Designing a minibinder against a four helix bundle protein

How does a small protein hold on to a helical surface where nonpolar patches lie among charged side chains? It has to cover those patches without leaving a buried charge short of both water and a partner. That was the problem posed to a 63-residue minibinder by its target, a four helix bundle protein from the Parcubacteria group. All structures and binding outcomes here were computed, not measured.

The target sequence was: MLERAKAAYKMWLIVHRKMARSERFGIGDRIDALWLDLLDSLRKAAYASVSQKLPPLEEALRAVDAVRFFIQIAWESDLMAQSHFISLGKDIEEIGRMVGGWKRGILAKNPPRLQQDGKR

The starting binder was: SEKETLLYFARKLARRAGGNPEVREFLEQYDIDDEASARRLLKLFGKYVYEPGYWDVPDPDDQ

Computed backbone of the complex, before any changes:
Amino acid sequence: MLERAKAAYKMWLIVHRKMARSERFGIGDRIDALWLDLLDSLRKAAYASVSQKLPPLEEALRAVDAVRFFIQIAWESDLMAQSHFISLGKDIEEIGRMVGGWKRGILAKNPPRLQQDGKR
Amino acid sequence: SEKETLLYFARKLARRAGGNPEVREFLEQYDIDDEASARRLLKLFGKYVYEPGYWDVPDPDDQ
């Protein structure tokens, strides 16, 4: 999982480097920061105990959503070529599905029992 | 392929946001199996795919 996300980030770096200067330091920097947040969240999830994995996995999914949202805006605004949008969009969708599957697997192992005290 | 992936995203949007009146009107007028129509749909309405809880259920399109 983390290796898949790292490979996708390397593809993003290629795209980011090709953006025009004004967009590179605007929306490009925002997307880059969100990608790094995604990687950091996945790193935290990898090292967390099973009971502590849900918070960083939820952070990762929020970062996935944000990356996709801003990549969509960049493409809609003609700041990103369609081939790059499709490639990055496919990568981020696959990451989101893997993280979602990981989250669901933890919940299936530790089913909710009307959780009122927030223990993980 | 790029075309197949574009059509996949367009079909997913149509399924997830088809309750939106503007998306529904678009789908009545355009055939999203056509690449240009699919691209236009995605550019106009792509943000509607990412609703809260999207990742909490298995994607029915997963193989």

In the starting model, the binder's first helix lay along target I86, G89 and K90, and its third helix met target W75. A long tail loop set binder W55 against target L61, V64 and G96, and brought acidic side chains to target R97 and K103. Each trial edited the baseline, meaning the best design up to that point.

Trial 1, L42I/D62E, was predicted to diminish binding. Binder L42, in the third helix, had rested against target W75 with a backbone hydrogen bond to target Q72, while D62 in the tail had formed a salt bridge with target R97. Both edits kept the chemical class and changed the shape, but the variant could not be placed reliably, and neither could be singled out.

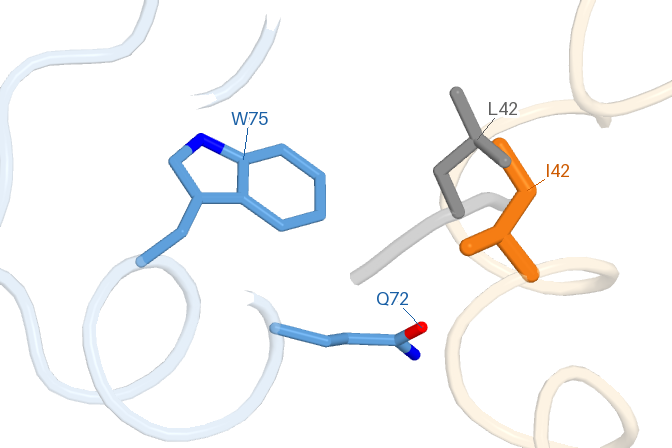
L42I near target Q72 and W75, with the old side chain gray, the new one orange and target residues blue. Throughout, dashed lines are the polar contacts of just the one model drawn; the description keeps to bonds found in a majority of the models.

Trial 2, K3R/E51Q, left the prediction about the same. Binder position 3, in the first helix, and position 51, in the tail, had no lasting contact with the target before or after. Binder D59 stopped packing against target R97 at no evident cost, and the starting design remained the baseline.

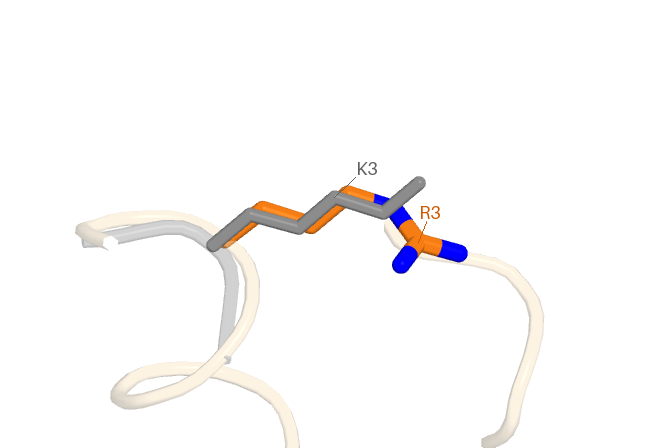
K3R, with no target residue near enough to be drawn.

Trial 3, Y8D/K43M, was predicted to boost binding. In the first helix, binder Y8 had hydrogen-bonded to target R97, whereas D8 formed a salt bridge with target K90. In the third helix, M43 gave up the lysine's salt bridge to target D78 and lay against target W75 and E76; methionine's flexible, nonpolar chain generally suits an aromatic neighbor.

Other contacts shifted too. Target E93 lost its salt bridge with binder K12 but gained one with R16, along with packing from L13. Binder L6 reached target Q82, while binder E2 loosened from target Q82 and S83. This trial alone could not divide the credit, and both edits were carried forward as the new baseline.

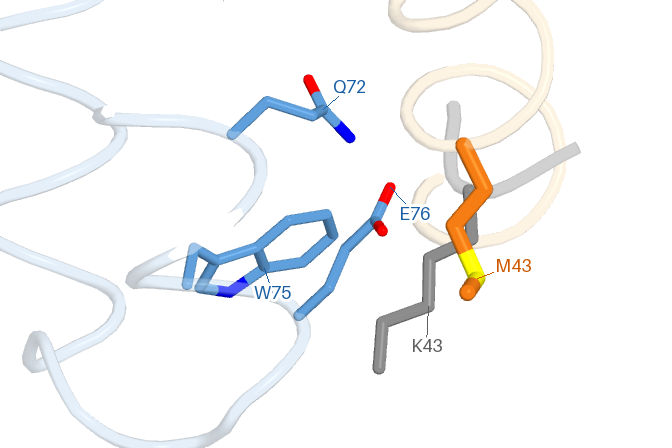
K43M near target Q72, W75 and E76, with the old binder laid onto the new pose.

Trial 4, T5A/D56L, came out far behind in the prediction. Binder T5, in the first helix, had touched target I86, and D56 in the tail had made a salt bridge with target K103 and a backbone hydrogen bond to target R104. No dependable pose emerged. Alanine offers less surface and leucine cannot pair with a charge, so either loss might have mattered.

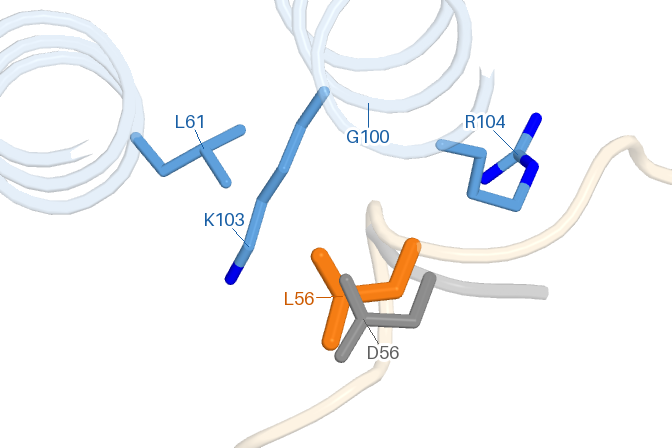
D56L near target L61, G100, K103 and R104.

Trial 5, D56Q/D62Y, was predicted to destabilize the complex severely. It removed two negative charges from the binder's tail, the partners of target K103 and R97, and left the binding arrangement uncertain. This basic stretch of the target probably favors acids, although D56 had again been changed together with another residue.

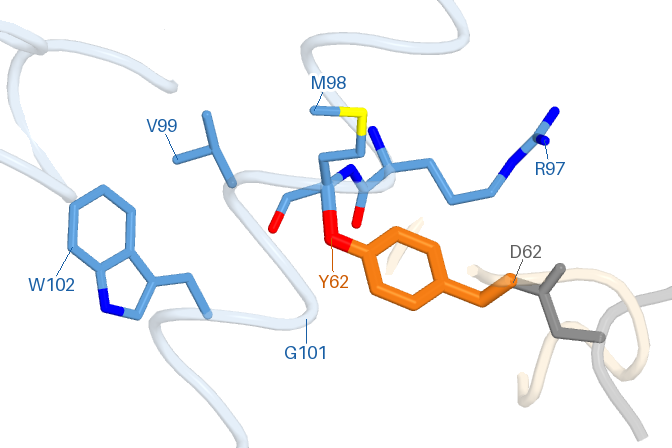
D62Y near target R97, M98, V99, G101 and W102.

Trial 6, D8Y, scored far below the baseline. Restoring the binder's tyrosine removed the salt bridge to target K90, and no clear pose was found. Since binder M43 was still present, the methionine alone did not account for the earlier predicted gain.

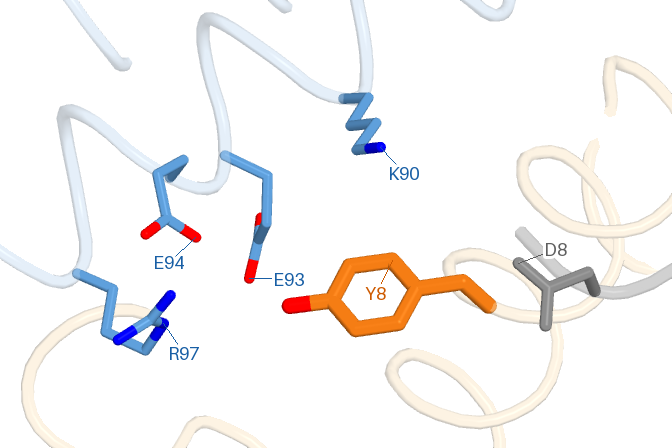
D8Y near target K90, E93, E94 and R97.

In trial 7, V57E, the predicted effect was negative. Binder V57, in the tail, had only grazed target R104. A glutamate beside an arginine might seem a natural match, but the variant had no trustworthy pose, and the contacts did not explain the loss.

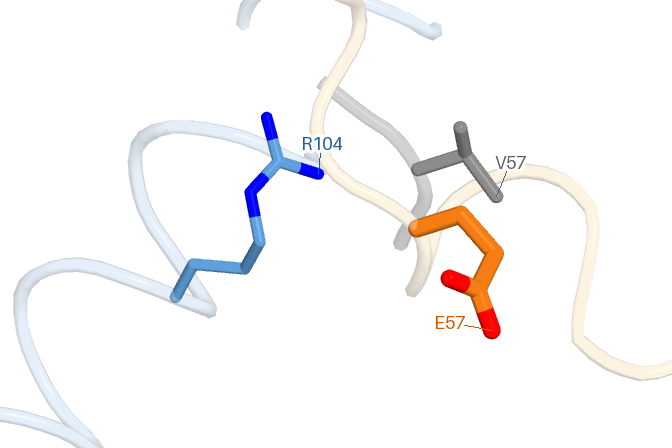
V57E beside target R104.

Trial 8, F45D/V57E, came out behind in the prediction. Binder F45, in the third helix, had leaned on target R68, and D45 made a salt bridge with it instead. Binder E57 gained a backbone hydrogen bond to target R104, while binder Y54 lost its packing against target E93. Perhaps the new polar contacts did not repay the lost aromatic packing, but V57E had been unfavorable alone, so the aspartate's share was unclear.

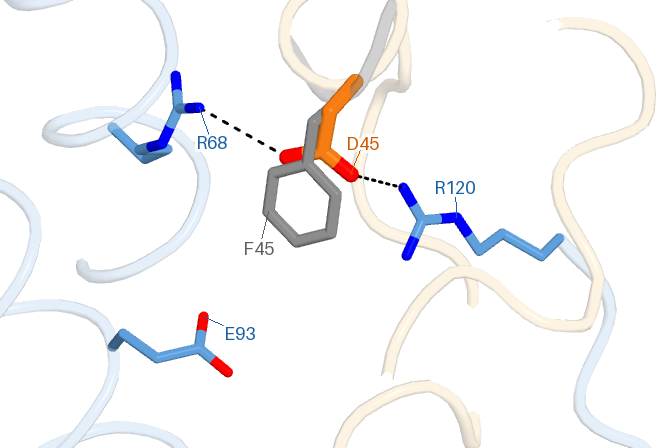
F45D near target R68, E93 and R120.

Trial 9, F9H/L42F, was predicted to diminish binding sharply. Binder F9, in the first helix, had covered target I86, G89 and K90, where glycine's lack of a side chain leaves room for a ring. Histidine made that ring more polar, while phenylalanine added bulk where binder L42 had met target W75. Either could have spoiled the fit, and the new geometry was unresolved.

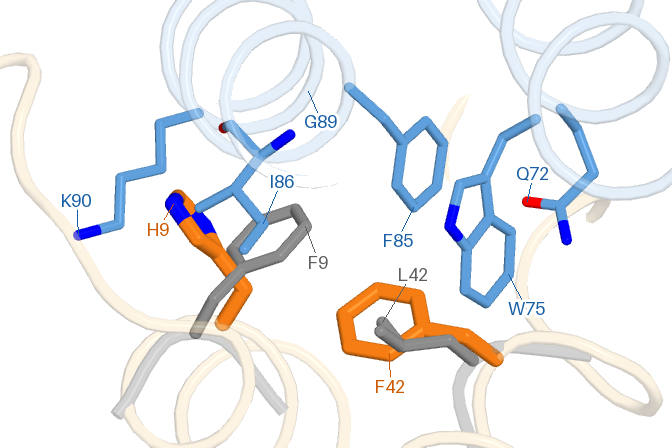
F9H/L42F near target Q72, W75, F85, I86, G89 and K90, with the variant laid onto the earlier pose.

Trial 10, M43K, scored far below the baseline. The binder's original lysine replaced the methionine beside target W75 and E76, and the complex could no longer be modelled with confidence. A neutral side chain apparently suited this spot better. Together with trial 6, this suggested that binder D8 and M43 helped as a pair, since undoing either was costly.

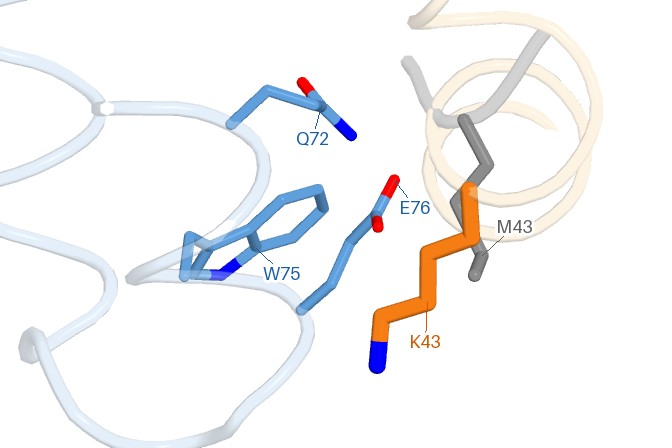
M43K near target Q72, W75 and E76.

Trial 11, P58G, was predicted to destabilize the complex. The tail's proline had sat against target R104, which glycine hardly reached. Packing was also lost between binder L6 and target Q82, and between binder D59 and target R97. Proline restricts the backbone and glycine frees it, so the edit may have cost both surface and loop stiffness.

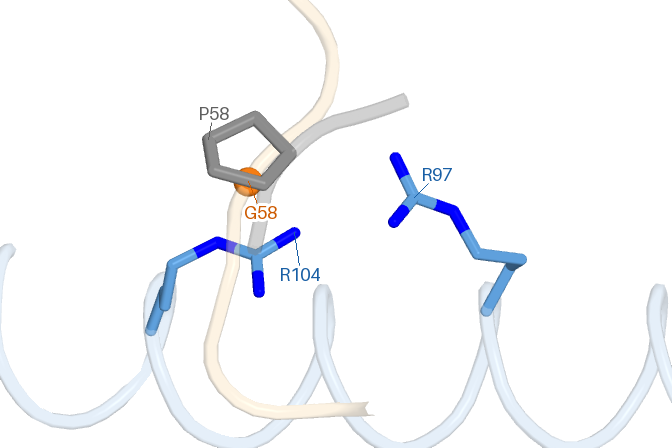
P58G near target R97 and R104.

For trial 12, F9N/F45L, the predicted effect was strongly negative. The binder lost two aromatic rings, one over the patch around target G89 and one against target R68, and took up no convincing position. As in trial 9, a polar residue at binder position 9 accompanied a large loss, though neither trial isolated it.

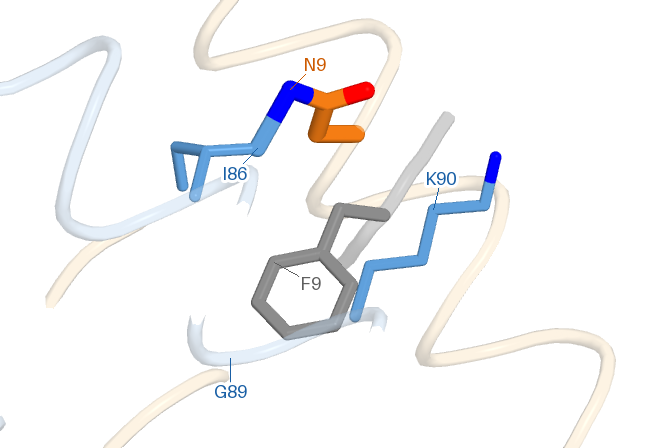
F9N near target I86, G89 and K90.

Trial 13, R39E, came out far behind in the prediction. Binder R39, in the third helix, had lain against target W75 and hydrogen-bonded to target Q82. With no reliable new pose, the cause could only be inferred: glutamate is shorter, lacks the flat cation that suits a tryptophan ring, and might be repelled by target E76 and D78.

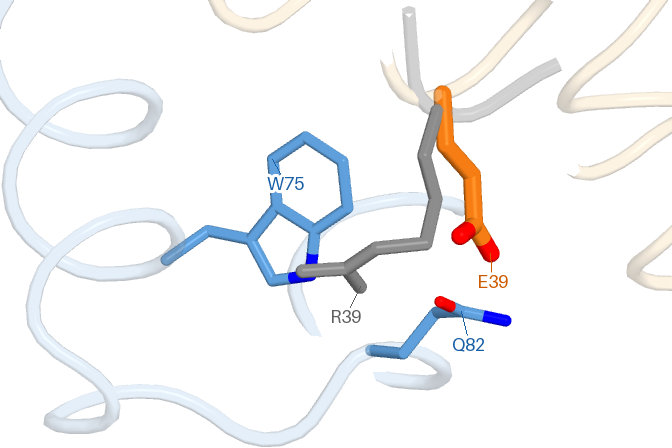
R39E near target W75 and Q82.

Trial 14, R16M/F45N, scored below the baseline. In the first helix, binder position 16 exchanged a salt bridge with target E93 for packing against target R97, while binder N45 scarcely reached target R68. Also lost were binder D8's salt bridge to target K90 and the packing of binder T5 and D59 against target I86 and R97. Neither edit could be blamed alone for such scattered losses.

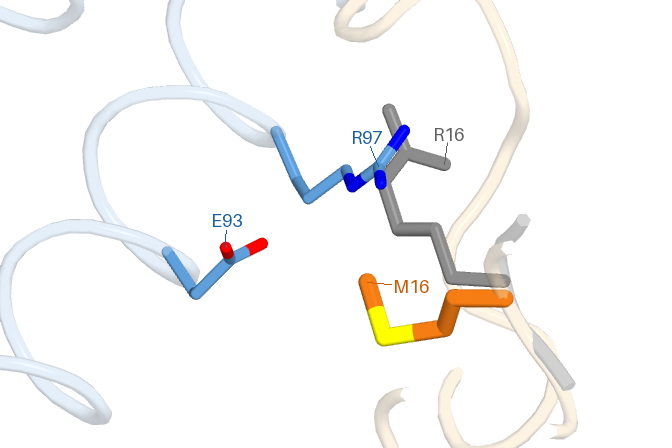
R16M near target E93 and R97.

Trial 15, L42I, was predicted to diminish binding greatly. The binder's leucine had contacted target Q72 and W75, and its isomer yielded no settled pose. Isoleucine branches closer to the backbone and favors a helix less, so this position probably depended on shape as well as nonpolar character.

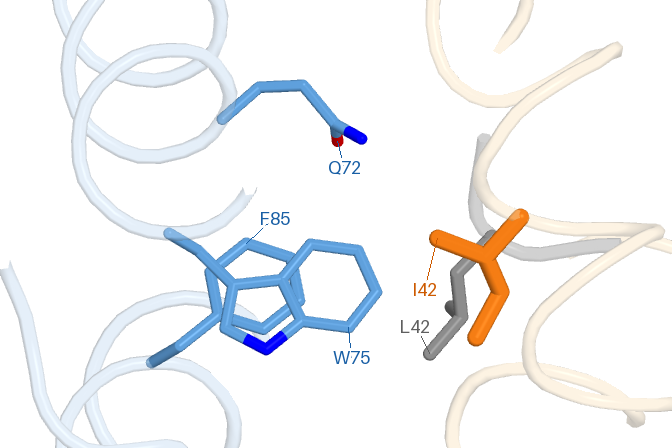
L42I near target Q72, W75 and F85, with the variant laid onto the earlier pose.

In trial 16, Y50F, the predicted effect was large and negative. Binder Y50, in the tail, had rested on target F69. The edit removed only a hydroxyl group, yet the variant's placement became uncertain. That hydroxyl had shown no hydrogen bond to the target in the baseline, so the contacts left the result unexplained.

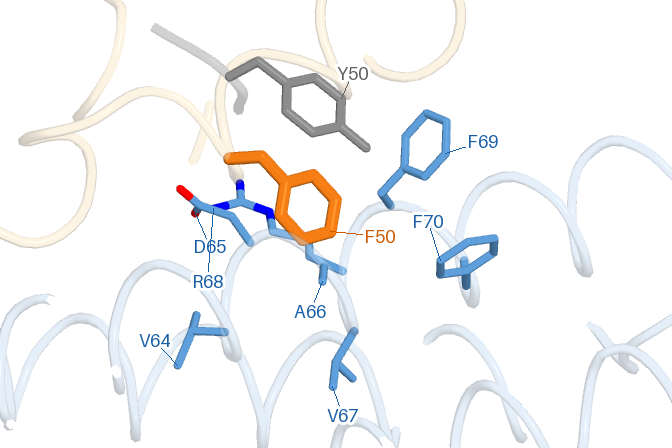
Y50F near target V64 through F70, with the variant laid onto the earlier pose.

Trial 17, D8E, scored far below the baseline. The binder kept the negative charge that had paired with target K90, on a side chain one carbon longer, but no dependable pose resulted. With both tyrosine and glutamate faring badly here, aspartate's compact geometry seemed to matter, and charge alone was not enough.

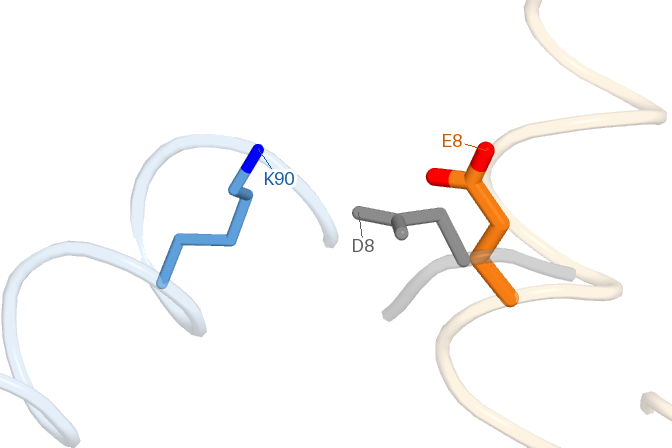
D8E beside target K90.

Trial 18, E2N/P58E, was predicted to destabilize the complex greatly. Binder E2, at the start of the first helix, had only brushed target Q82 and S83, while binder P58 had pressed against target R104. The earlier P58G result made the proline a plausible cause, but the edits were not separated and the variant could not be positioned reliably.

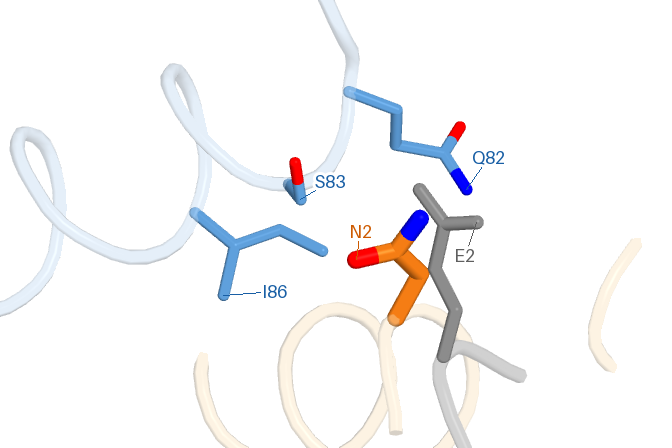
E2N near target Q82, S83 and I86, with the variant laid onto the earlier pose.

Trial 19, Y30F, was predicted to boost binding greatly. Binder position 30 lay in a loop, and neither residue kept a contact with the target. Instead, contacts along the first helix changed. Binder E2 and T5 gained packing against target I86 and K90 respectively, and binder K12 regained its salt bridge with target E93. Meanwhile binder L6 left target Q82, F9 left target I86, and D8 lost its salt bridge with target K90. Removing the hydroxyl may have altered the binder's internal packing, though the contacts alone did not explain so large a gain. The edit was kept.

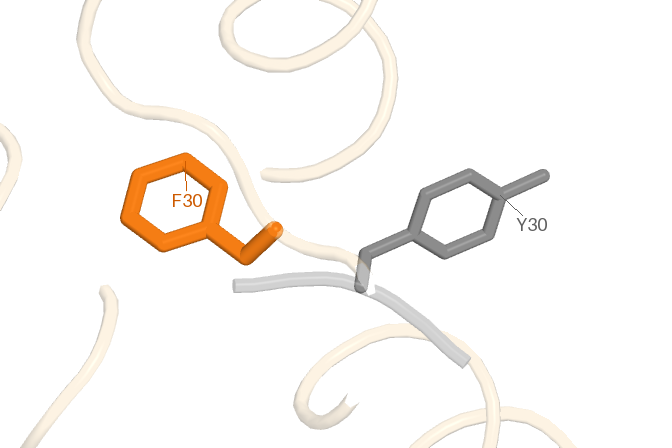
Y30F, with the old binder laid onto the new pose and no target residue near enough to be drawn.

The best design therefore carried Y8D/Y30F/K43M. It came out far ahead of the start in the prediction, with a confidently modelled interface, and its sequence was: SEKETLLDFARKLARRAGGNPEVREFLEQFDIDDEASARRLLMLFGKYVYEPGYWDVPDPDDQ

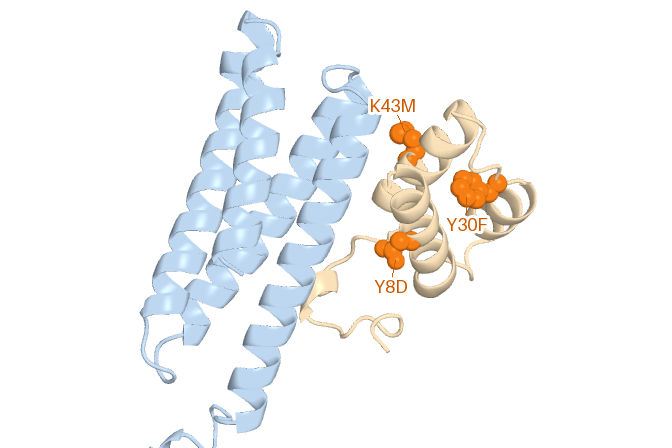
The final complex, with the target pale blue, the binder pale orange and the side chains changed from the start as orange spheres.

So what did this target want from a binder? Around target W75, the predictions favored arginine at binder position 39, leucine at 42 and methionine at 43, each supported by a single edit. Along target I86, G89 and E93, the final model used binder T5, L6 and F9 for packing and K12 for a salt bridge. The predictions also favored aspartate at binder position 8 and phenylalanine at 30, although neither held a steady target contact in the end.

In the binder's tail, they favored proline at 58 against target R104 and tyrosine at 50, which finally hydrogen-bonded to target E93. Binder D56 and D59 supplied acids for target K103 and R97. Binder Y54 engaged target E93 and R97, and binder W55 spread over the patch around target L61, V64 and I92, though neither ring was ever edited.

The predictions argued against acids at binder positions 39 and 57 and, less certainly because the edits were paired, against giving up the rings at 9 and 45 or the charge at 56. They also warned against treating similar side chains as interchangeable, since L42I, Y50F and D8E each carried a large predicted cost.